# Redesigning an antibody against a peptidyl-prolyl isomerase

The target is a peptidyl-prolyl cis-trans isomerase: MVKPTVFFDIAVDGEPLGCFSFELFADKVPKTAENFRALSTGEKGFGYKGSCFHRIIPGFMCQGGDFTRHTNTNGSQFFICTKTEWLNGKHVVFGKLKEGMNVVQAMGGFGSKNGKTSKKITIADCGQL

The starting antibody Fv, numbered sequentially along each chain: VH: EVQLVESGGGLIQPGGSLRLSCAASGLNFENSKMHWVRQAPGKGLEWVSVLHPMREPHYADSVKGRFTISRNNSKNTLYLQMNSLRAEDTAIYYCARLLFLPRNSWGQGTLVTVSS VL: DIQMTQSPSSVSASVGDRVTITCRASQGINNYLAWYQQKPGKAPQLLIYAASNLASGVPPRFSGSGSGTDFTLTITSLQPEDFASYYCQQSFRSTGYTFGGGTKVEIK

In silico complex, binder last:
């Protein structure tokens, strides 16, 4: 059985930057992996498409998935971590980057030490591969 | 400035083949999702195909099995290979970068006429 | 693929009139809907993205509304340059960016 893989197309102020993909750990963290997959496909009528990475710390992490800014939906946020030490004991790891590390690294160029982004970083499209 | 320039249209008999080209400039081509859209004379817009950087191509049912979308990233060129052409494939074919976000781009179109 | 049903197919109107065009999706598409204007012999041009946001340079007499399955484009005071064809287009899935059948706005 092939593990679920999702993709995110990233835009910077509306201009495409690139895409990256995650392999989800459906065997180890099935509920979290399935929720992330469903929010990536938007099959329930809502999800990550059109949402922003609102916090980016270069060389550390990108935080996104708050599509509930204008809705009452809980628990959708996630981190893409480039440095894993700080996650020990705090968060559940439910997937890993498969392709597009260069795009994740390029996103870092729009972040800062306090996480504030210099441009609007959006998920222009997303889905299951 | 984004520019999309289609070429390769012309007159062809039913059952024939054509390959359309779209030369792209001023964009991050290899990381862009690219589309073909057609418009028969006097008719509306019909989406034809999309090519995503990481996904398999997708086609409208009306062309599936006959048309193939592809790209050459080193030449910044999108292609549409059209086989087994029918009279109903007669249309202006547009190359487009269609985004959910405020930026999209269209070429000028290239005319394909399929008639005996 | 998601079917987009657009109405009316044509409308005759005078300068200054309010024109309303509707688009219905065969399933929920959230706000992933765009409106295009097309003049004869030209490629379509984006008017509205994400159901309600004006594209750059689009006059404020154009507005879009709706979410889910029902969407509306409104021109509040029709101008001579607005006589054109209008199309809705969904981008909900990463595949199958289908268009409505179009609405031709003609001078009365």
């Amino acid at each position: 059985m092939v593990k679920p893989t999702v993709f995110f197309d990233i835009a910077v102020d509306g201009e495409p930057l690139g895409c990256f993909s995650f392999e989800l750990f459906a065997d180890k963290v099935p509920k979290t992996a399935e929720n992330f997959r469903a929010l990536s496909t938007g099959e329930k009528g809502f999800g990550y498409k059109g949402s922003c990475f609102h916090r980016i710390i270069p060389g550390f992490m990108c935080q996104g998935g708050d599509f509930t800014r204008h809705t009452n939906t809980n628990g959708s946020q996630f981190f893409i971590c480039t440095k894993t030490e700080w996650l020990n004991g705090k968060h559940v790891v439910f997937g890993k980057l498969k392709e597009g590390m260069n795009v994740v690294q390029a996103m870092g160029g729009f972040g800062s030490k306090n996480g504030k982004t210099s441009k609007k970083i959006t998920i222009a499209d997303c889905g299951q591969l | 400035e984004v520019q999309l320039v289609e070429s390769g249209g012309g007159l062809i008999q039913p059952g024939g083949s054509l390959r359309l080209s779209c030369a792209a400039s001023g964009l991050n081509f290899e990381n862009s999702k690219m589309h073909w859209v057609r418009q028969a004379p006097g008719k509306g817009l019909e989406w034809v195909s999309v090519l995503h950087p990481m996904r398999e191509p997708h086609y409208a049912d009306s062309v599936k099995g006959r048309f193939t979308i592809s790209r050459n990233n080193s030449k910044n060129t999108l292609y549409l290979q059209m086989n087994s052409l029918r009279a109903e494939d007669t249309a202006i074919y547009y190359c487009a970068r269609l985004l959910f976000l405020p930026r999209n781009s269209w070429g000028q179109g290239t005319l394909v006429t399929v008639s005996s | 693929d998601i079917q987009m049903t657009q109405s009316p197919s044509s409308v005759s109107a005078s300068v200054g009139d309010r024109v309303t065009i509707t688009c219905r999706a065969s399933q929920g598409i959230n706000n992933y809907l765009a409106w295009y204007q097309q003049k004869p012999g030209k490629a379509p041009q984006l008017l509205i993205y994400a159901a309600s946001n004006l594209a750059s340079g689009v006059p404020p007499r154009f507005s879009g509304s709706g979410s889910g399955t029902d969407f509306t484009l409104t021109i509040t005071s029709l101008q001579p340059e607005d006589f054109a064809s209008y199309y809705c287009q969904q981008s909900f899935r990463s595949t199958g960016y289908t268009f409505g059948g179009g609405t031709k706005v003609e001078i009365k």

All structures and binding outcomes here are computer predictions rather than measurements.

1. Would VL Y32D be a step backward? No, it is a predicted step forward. In CDR-L1, Tyr32 simply rests against the target's Lys49. Aspartate keeps that contact and adds a salt bridge, which probably explains the gain. Among other shifts, VL Arg93 now pairs with target Glu43, and VL Asn30 moves its hydrogen bond from the backbone of target Gly45 to that of Gly42. This becomes the best design so far.

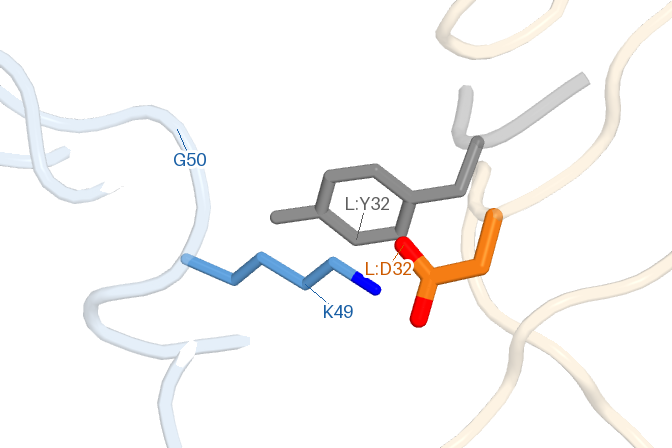
VL Y32D beside target Lys49 and Gly50, with the old side chain gray, the new one orange and the target blue. The close-ups each come from a single predicted structure, whose polar contacts are dashed; the text goes by what most predictions agree on, which may be fewer bonds.

2. Does VH N31D with VL N30G improve affinity? No, predicted affinity drops. VH position 31, in CDR-H1, touches target Gly18 with either side chain. Glycine at VL position 30 gives up the hydrogen bond to target Gly42 and only grazes Gly45. That is a plausible cost, though the new charge on VH could also contribute. Neither replacement is kept.

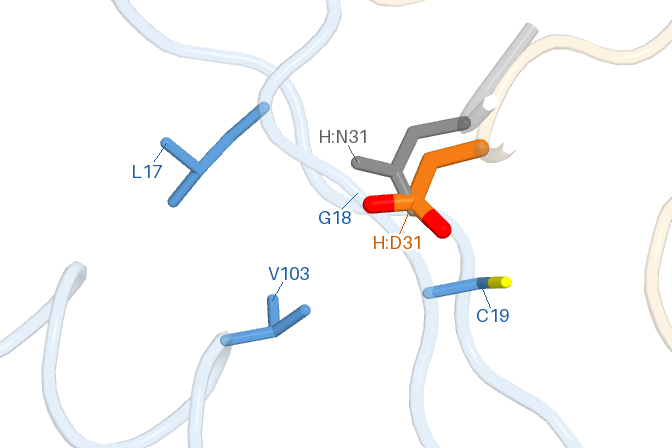
VH N31D near target Leu17, Gly18 and Cys19.

3. Can VH N31T/S32Y be regarded as beneficial? Yes, the pair is predicted to help. Thr31 extends its position's reach from target Gly18 to Pro16 and Leu17. Ser32 has no lasting contact, whereas the tyrosine ring lies against target Asp9, Pro16 and Ala124. Wider coverage by CDR-H1 seems to outweigh the losses, which include VH Asn28's hydrogen bond to the backbone of target Leu17. Both replacements carry forward.

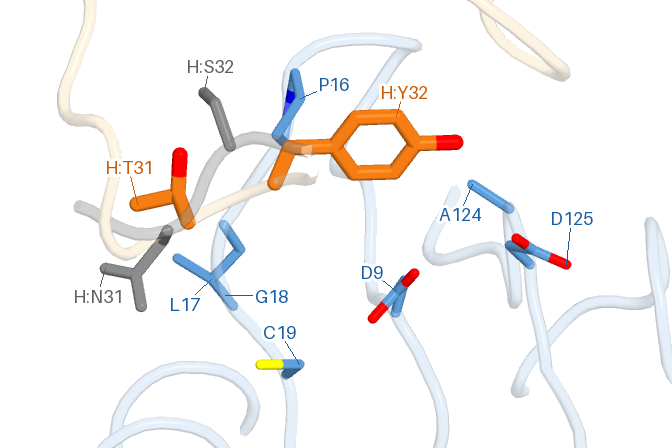
VH N31T/S32Y with target Asp9, Pro16, Leu17, Gly18 and Ala124.

4. What does VH R97I/P102Q do to complex formation? It is predicted to disfavor it strongly. Arg97, in CDR-H3, forms a salt bridge with target Glu15 and leans on Pro16. Isoleucine is uncharged and hardly reaches Pro16. Gln102 touches target Gly14 as proline does, but frees a backbone that proline restrains. VH Thr31 also loses its contacts. Either replacement could be responsible, and both are dropped.

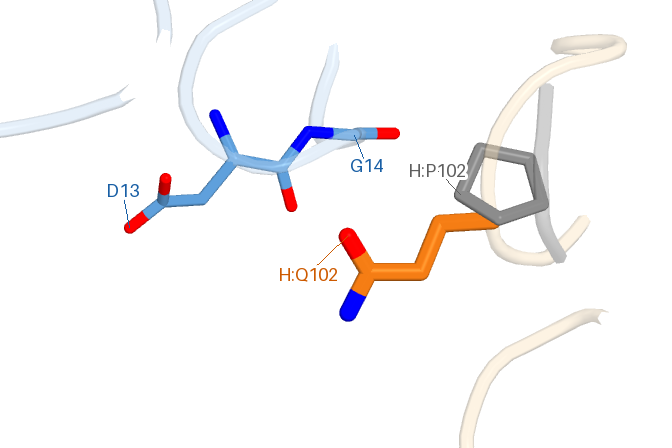
VH P102Q beside target Asp13 and Gly14.

5. What is the net effect of VH Y32F? Essentially none is predicted. Without the hydroxyl, the ring still meets target Asp9 and Pro16, and trades Ala124 for Ile10 and Gly18. Neighboring VH Thr31 loses its contacts, while VH Leu101 picks up target Ala11. The hydroxyl therefore looks dispensable, but the best design so far keeps tyrosine.

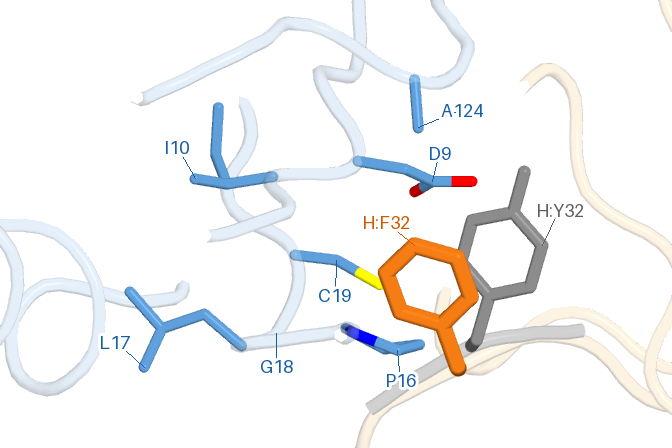
VH Y32F among target Asp9, Ile10, Pro16, Gly18 and Ala124.

6. Is VH R97Y with VL N30Q bad news for binding? Yes, the prediction is far worse. The antibody cannot be placed reliably, so there are no new contacts to inspect. Tyrosine cannot reproduce Arg97's salt bridge to target Glu15, and glutamine may be too long for Asn30's hydrogen bond to target Gly42. Both positions have now featured in other losing pairs, which casts suspicion on each without separating them. The pair is discarded.

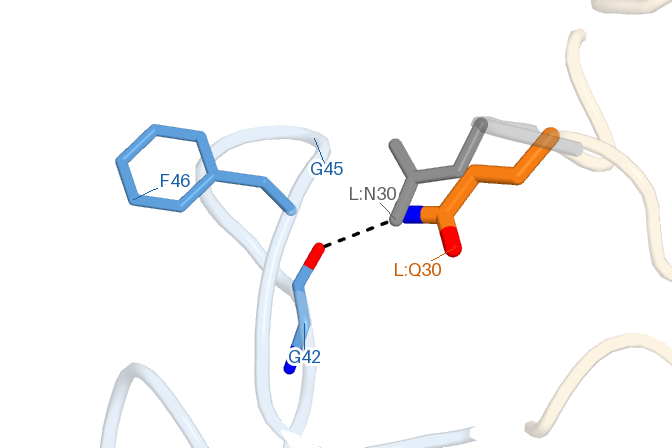
VL N30Q near target Gly42, Gly45 and Phe46.

7. Would VH T31N with VL F92Y set the design back? No, in the prediction it is more like standing still. The restored asparagine touches target Leu17 and Gly18 but misses Pro16, and VH Arg103 loses its salt bridge to target Glu15. In CDR-L3, either ring at position 92 only brushes target Gly42 and Glu43. This hints that VH Tyr32 matters more than Thr31 in trial 3, although the VL replacement clouds the comparison. Neither is adopted here.

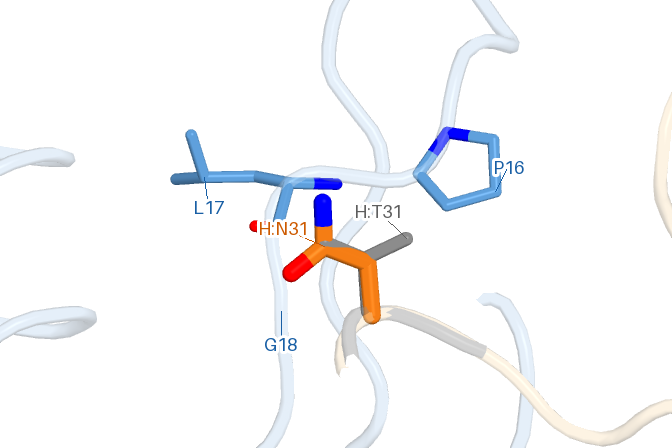
VH T31N alongside target Pro16, Leu17 and Gly18.

8. Does VH F100D with VL F92Y raise affinity? Yes, predicted affinity improves. Phe100, in CDR-H3, lies against target Lys49 and Ala124. Aspartate gives up Ala124 but forms a salt bridge with Lys49, which now has an acidic partner from each chain. The gain comes despite the nearby negative charge of target Asp125. VL Tyr92 stays peripheral, so the salt bridge is an appealing explanation, but neither replacement is tested alone. Both join the best design so far.

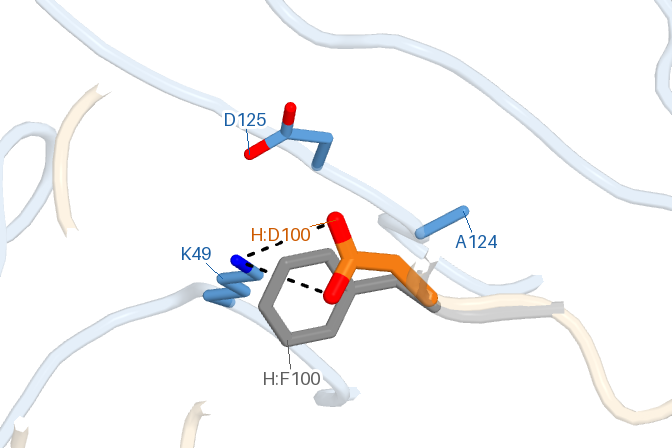
VH F100D with target Lys49, Ala124 and Asp125.

9. Can VH P102L with VL R93K be counted as helpful? No, it is predicted to be highly detrimental, and no dependable complex emerges. Pro102 sits against target Gly14 and may hold CDR-H3 in shape. VL Arg93 contacts target Thr41 and pairs with Glu43. Lysine preserves that charge but lacks arginine's broad, flat hydrogen-bonding tip. The cause remains unresolved, and both original residues stay.

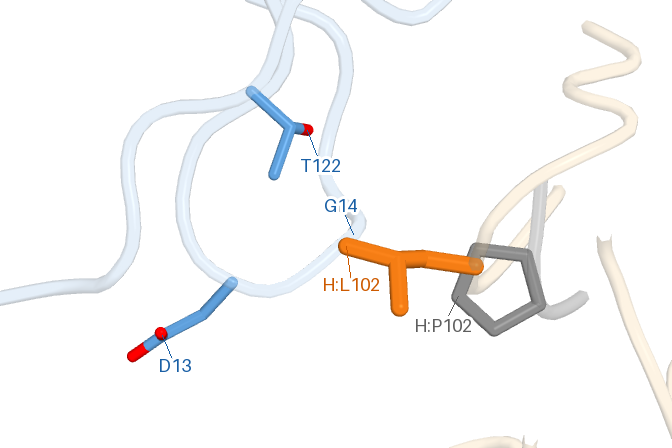
VH P102L near target Asp13, Gly14 and Thr122.

10. How does VH K33R/R55P affect complex formation? It is predicted to be strongly disfavored, with the binding arrangement left uncertain. Lys33 pairs with target Asp125, and arginine would keep the charge in a bulkier form. Arg55, in CDR-H2, lies along target Phe7 and Leu129 and hydrogen-bonds to the backbone of Gln128. Proline has no side-chain donor for that bond and could distort the loop. Either might do the damage, and neither is kept.

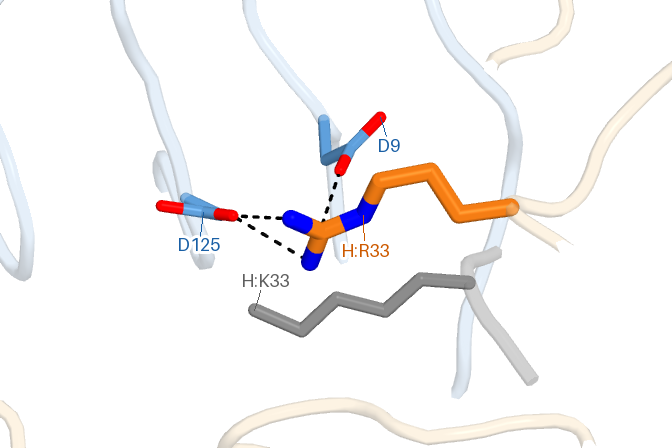
VH K33R beside target Asp9 and Asp125.

11. What is the net result of VH H52Y? A large predicted loss, with no trustworthy placement on the target. His52, in CDR-H2, nestles against target Phe7, Asp9 and Cys19 and hydrogen-bonds to Asp9. Tyrosine is also aromatic, but it is larger and carries its polar group farther out. This lone replacement suggests that the site needs histidine's compact shape and well-placed nitrogen, so His52 stays.

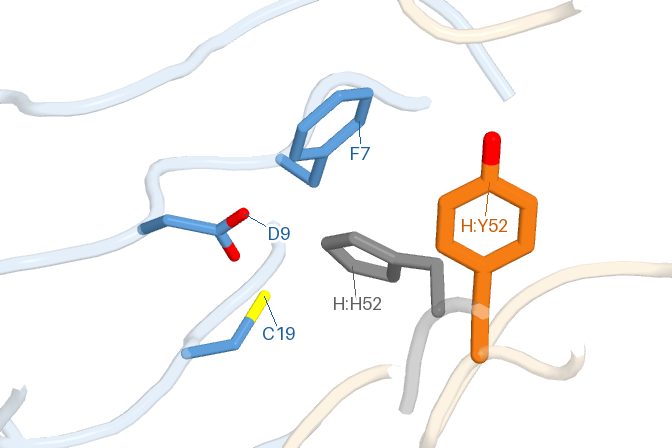
VH H52Y with target Phe7, Asp9 and Cys19.

12. Is VH M54A bad news? Yes, predicted binding suffers badly. Methionine stretches from CDR-H2 across target Cys19, Phe20, Glu99 and Leu129, while alanine reaches only Leu129. Adjacent VH Pro53 also loses target Cys19, and a new hydrogen bond from VL Ser94 to target Asp125 fails to compensate. A long nonpolar side chain appears necessary to cover this patch. Met54 is retained.

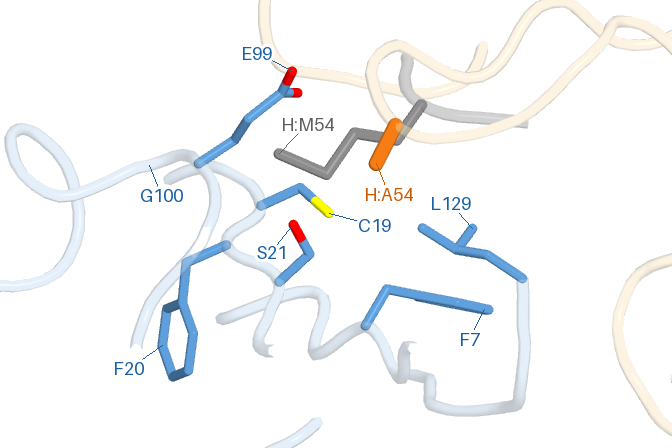
VH M54A among target Cys19, Phe20, Glu99 and Leu129.

13. Would VH R55V be a step backward? Yes, predicted binding worsens. Valine preserves the contacts with target Phe7 and Leu129 but cannot make the hydrogen bond to the backbone of Gln128. Arginine seems to do two jobs, packing with its hydrocarbon stem and bonding with its charged tip, and valine covers only the first. Arg55 remains.

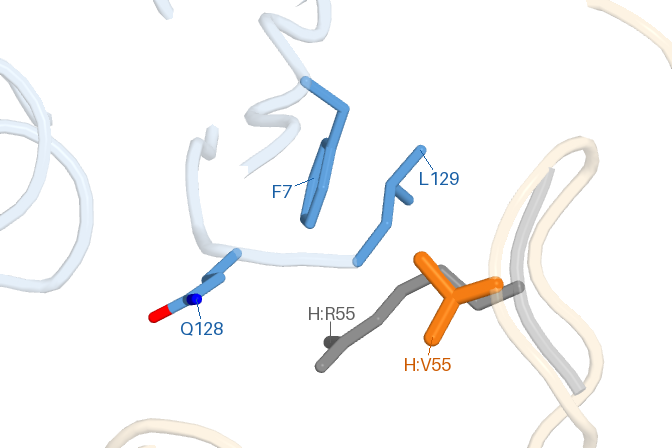
VH R55V beside target Phe7, Gln128 and Leu129.

14. Does VH H52F/D100F improve affinity? No, predicted affinity falls sharply. Phe52 makes no consistent contact where histidine engages target Phe7, Asp9 and Cys19. Phe100 touches target Lys49 and Gly50 and removes the repulsion near Asp125, but forfeits the salt bridge. The result fits trial 11, although the blame cannot be divided between these replacements. Both are rejected.

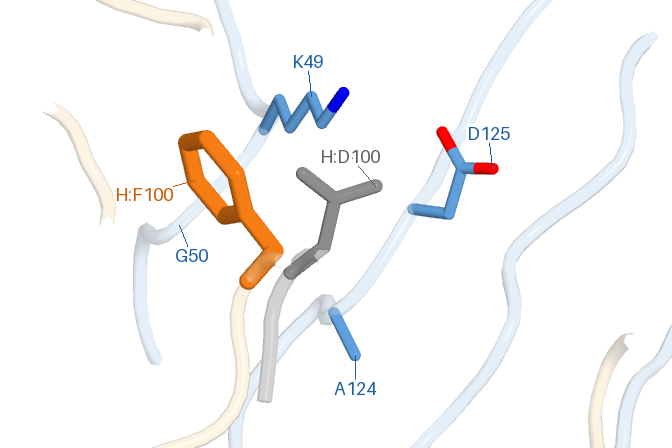
VH D100F with target Lys49, Gly50, Ala124 and Asp125.

15. Can VH Y32W/K33Q be regarded as beneficial? No, it is predicted to be detrimental. Tryptophan keeps tyrosine's partners and adds target Ile10 and Gly18, but VH Thr31 loses its contacts. Gln33 reduces the salt bridge with target Asp125 to a hydrogen bond. Since Thr31 also loses contact in trial 5 without a clear penalty, the missing charge is a reasonable suspect, though tryptophan's bulk could matter too. The pair is not kept.

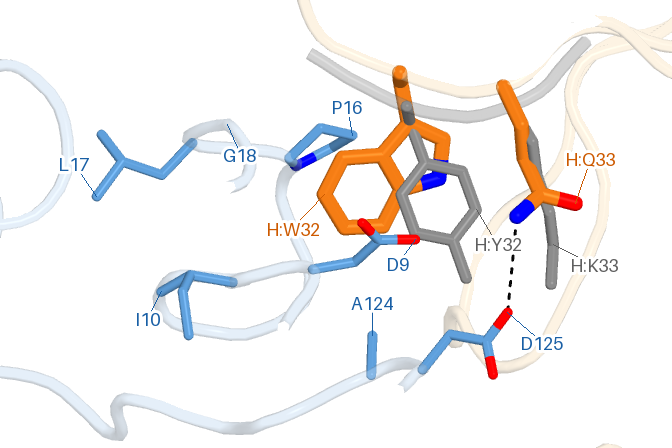
VH Y32W/K33Q with target Asp9, Ile10, Pro16, Gly18, Ala124 and Asp125.

The overall best design comes from trial 8 and carries VH N31T/S32Y/F100D and VL Y32D/F92Y. It is predicted to bind far better than the starting antibody, with a confidently modelled interface.

Its sequence is: VH: EVQLVESGGGLIQPGGSLRLSCAASGLNFETYKMHWVRQAPGKGLEWVSVLHPMREPHYADSVKGRFTISRNNSKNTLYLQMNSLRAEDTAIYYCARLLDLPRNSWGQGTLVTVSS VL: DIQMTQSPSSVSASVGDRVTITCRASQGINNDLAWYQQKPGKAPQLLIYAASNLASGVPPRFSGSGSGTDFTLTITSLQPEDFASYYCQQSYRSTGYTFGGGTKVEIK

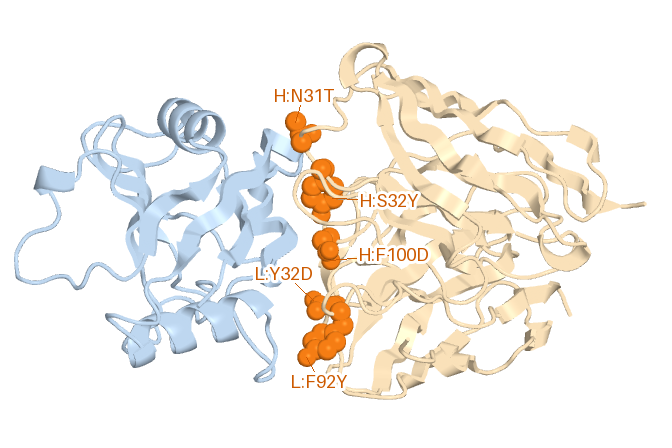
The final complex, with the target pale blue, the antibody pale orange and side chains that differ from the start as orange spheres.

So what does this target want? The predictions favor acidic side chains around its Lys49, most clearly at VL position 32 and probably at VH position 100. They also favor keeping positive partners for its acids: VH Lys33 for Asp125, VH Arg97 for Glu15 and VL Arg93 for Glu43. The evidence for those basic residues comes from paired replacements, as does the case for VH Pro102 and VL Asn30.

The clearest predicted requirements lie in CDR-H2. VH His52 supplies a compact ring that hydrogen-bonds to target Asp9, VH Met54 supplies nonpolar reach across target Cys19 and Phe20, and VH Arg55 combines packing with a bond to the target's backbone. Near target Pro16, tyrosine and phenylalanine serve about equally at VH position 32, while VH position 31 and VL position 92 appear tolerant of the modest replacements tried.

The predictions argue against a larger ring at VH position 52, a tiny side chain at VH position 54, and giving up a salt bridge or hydrogen bond for packing alone.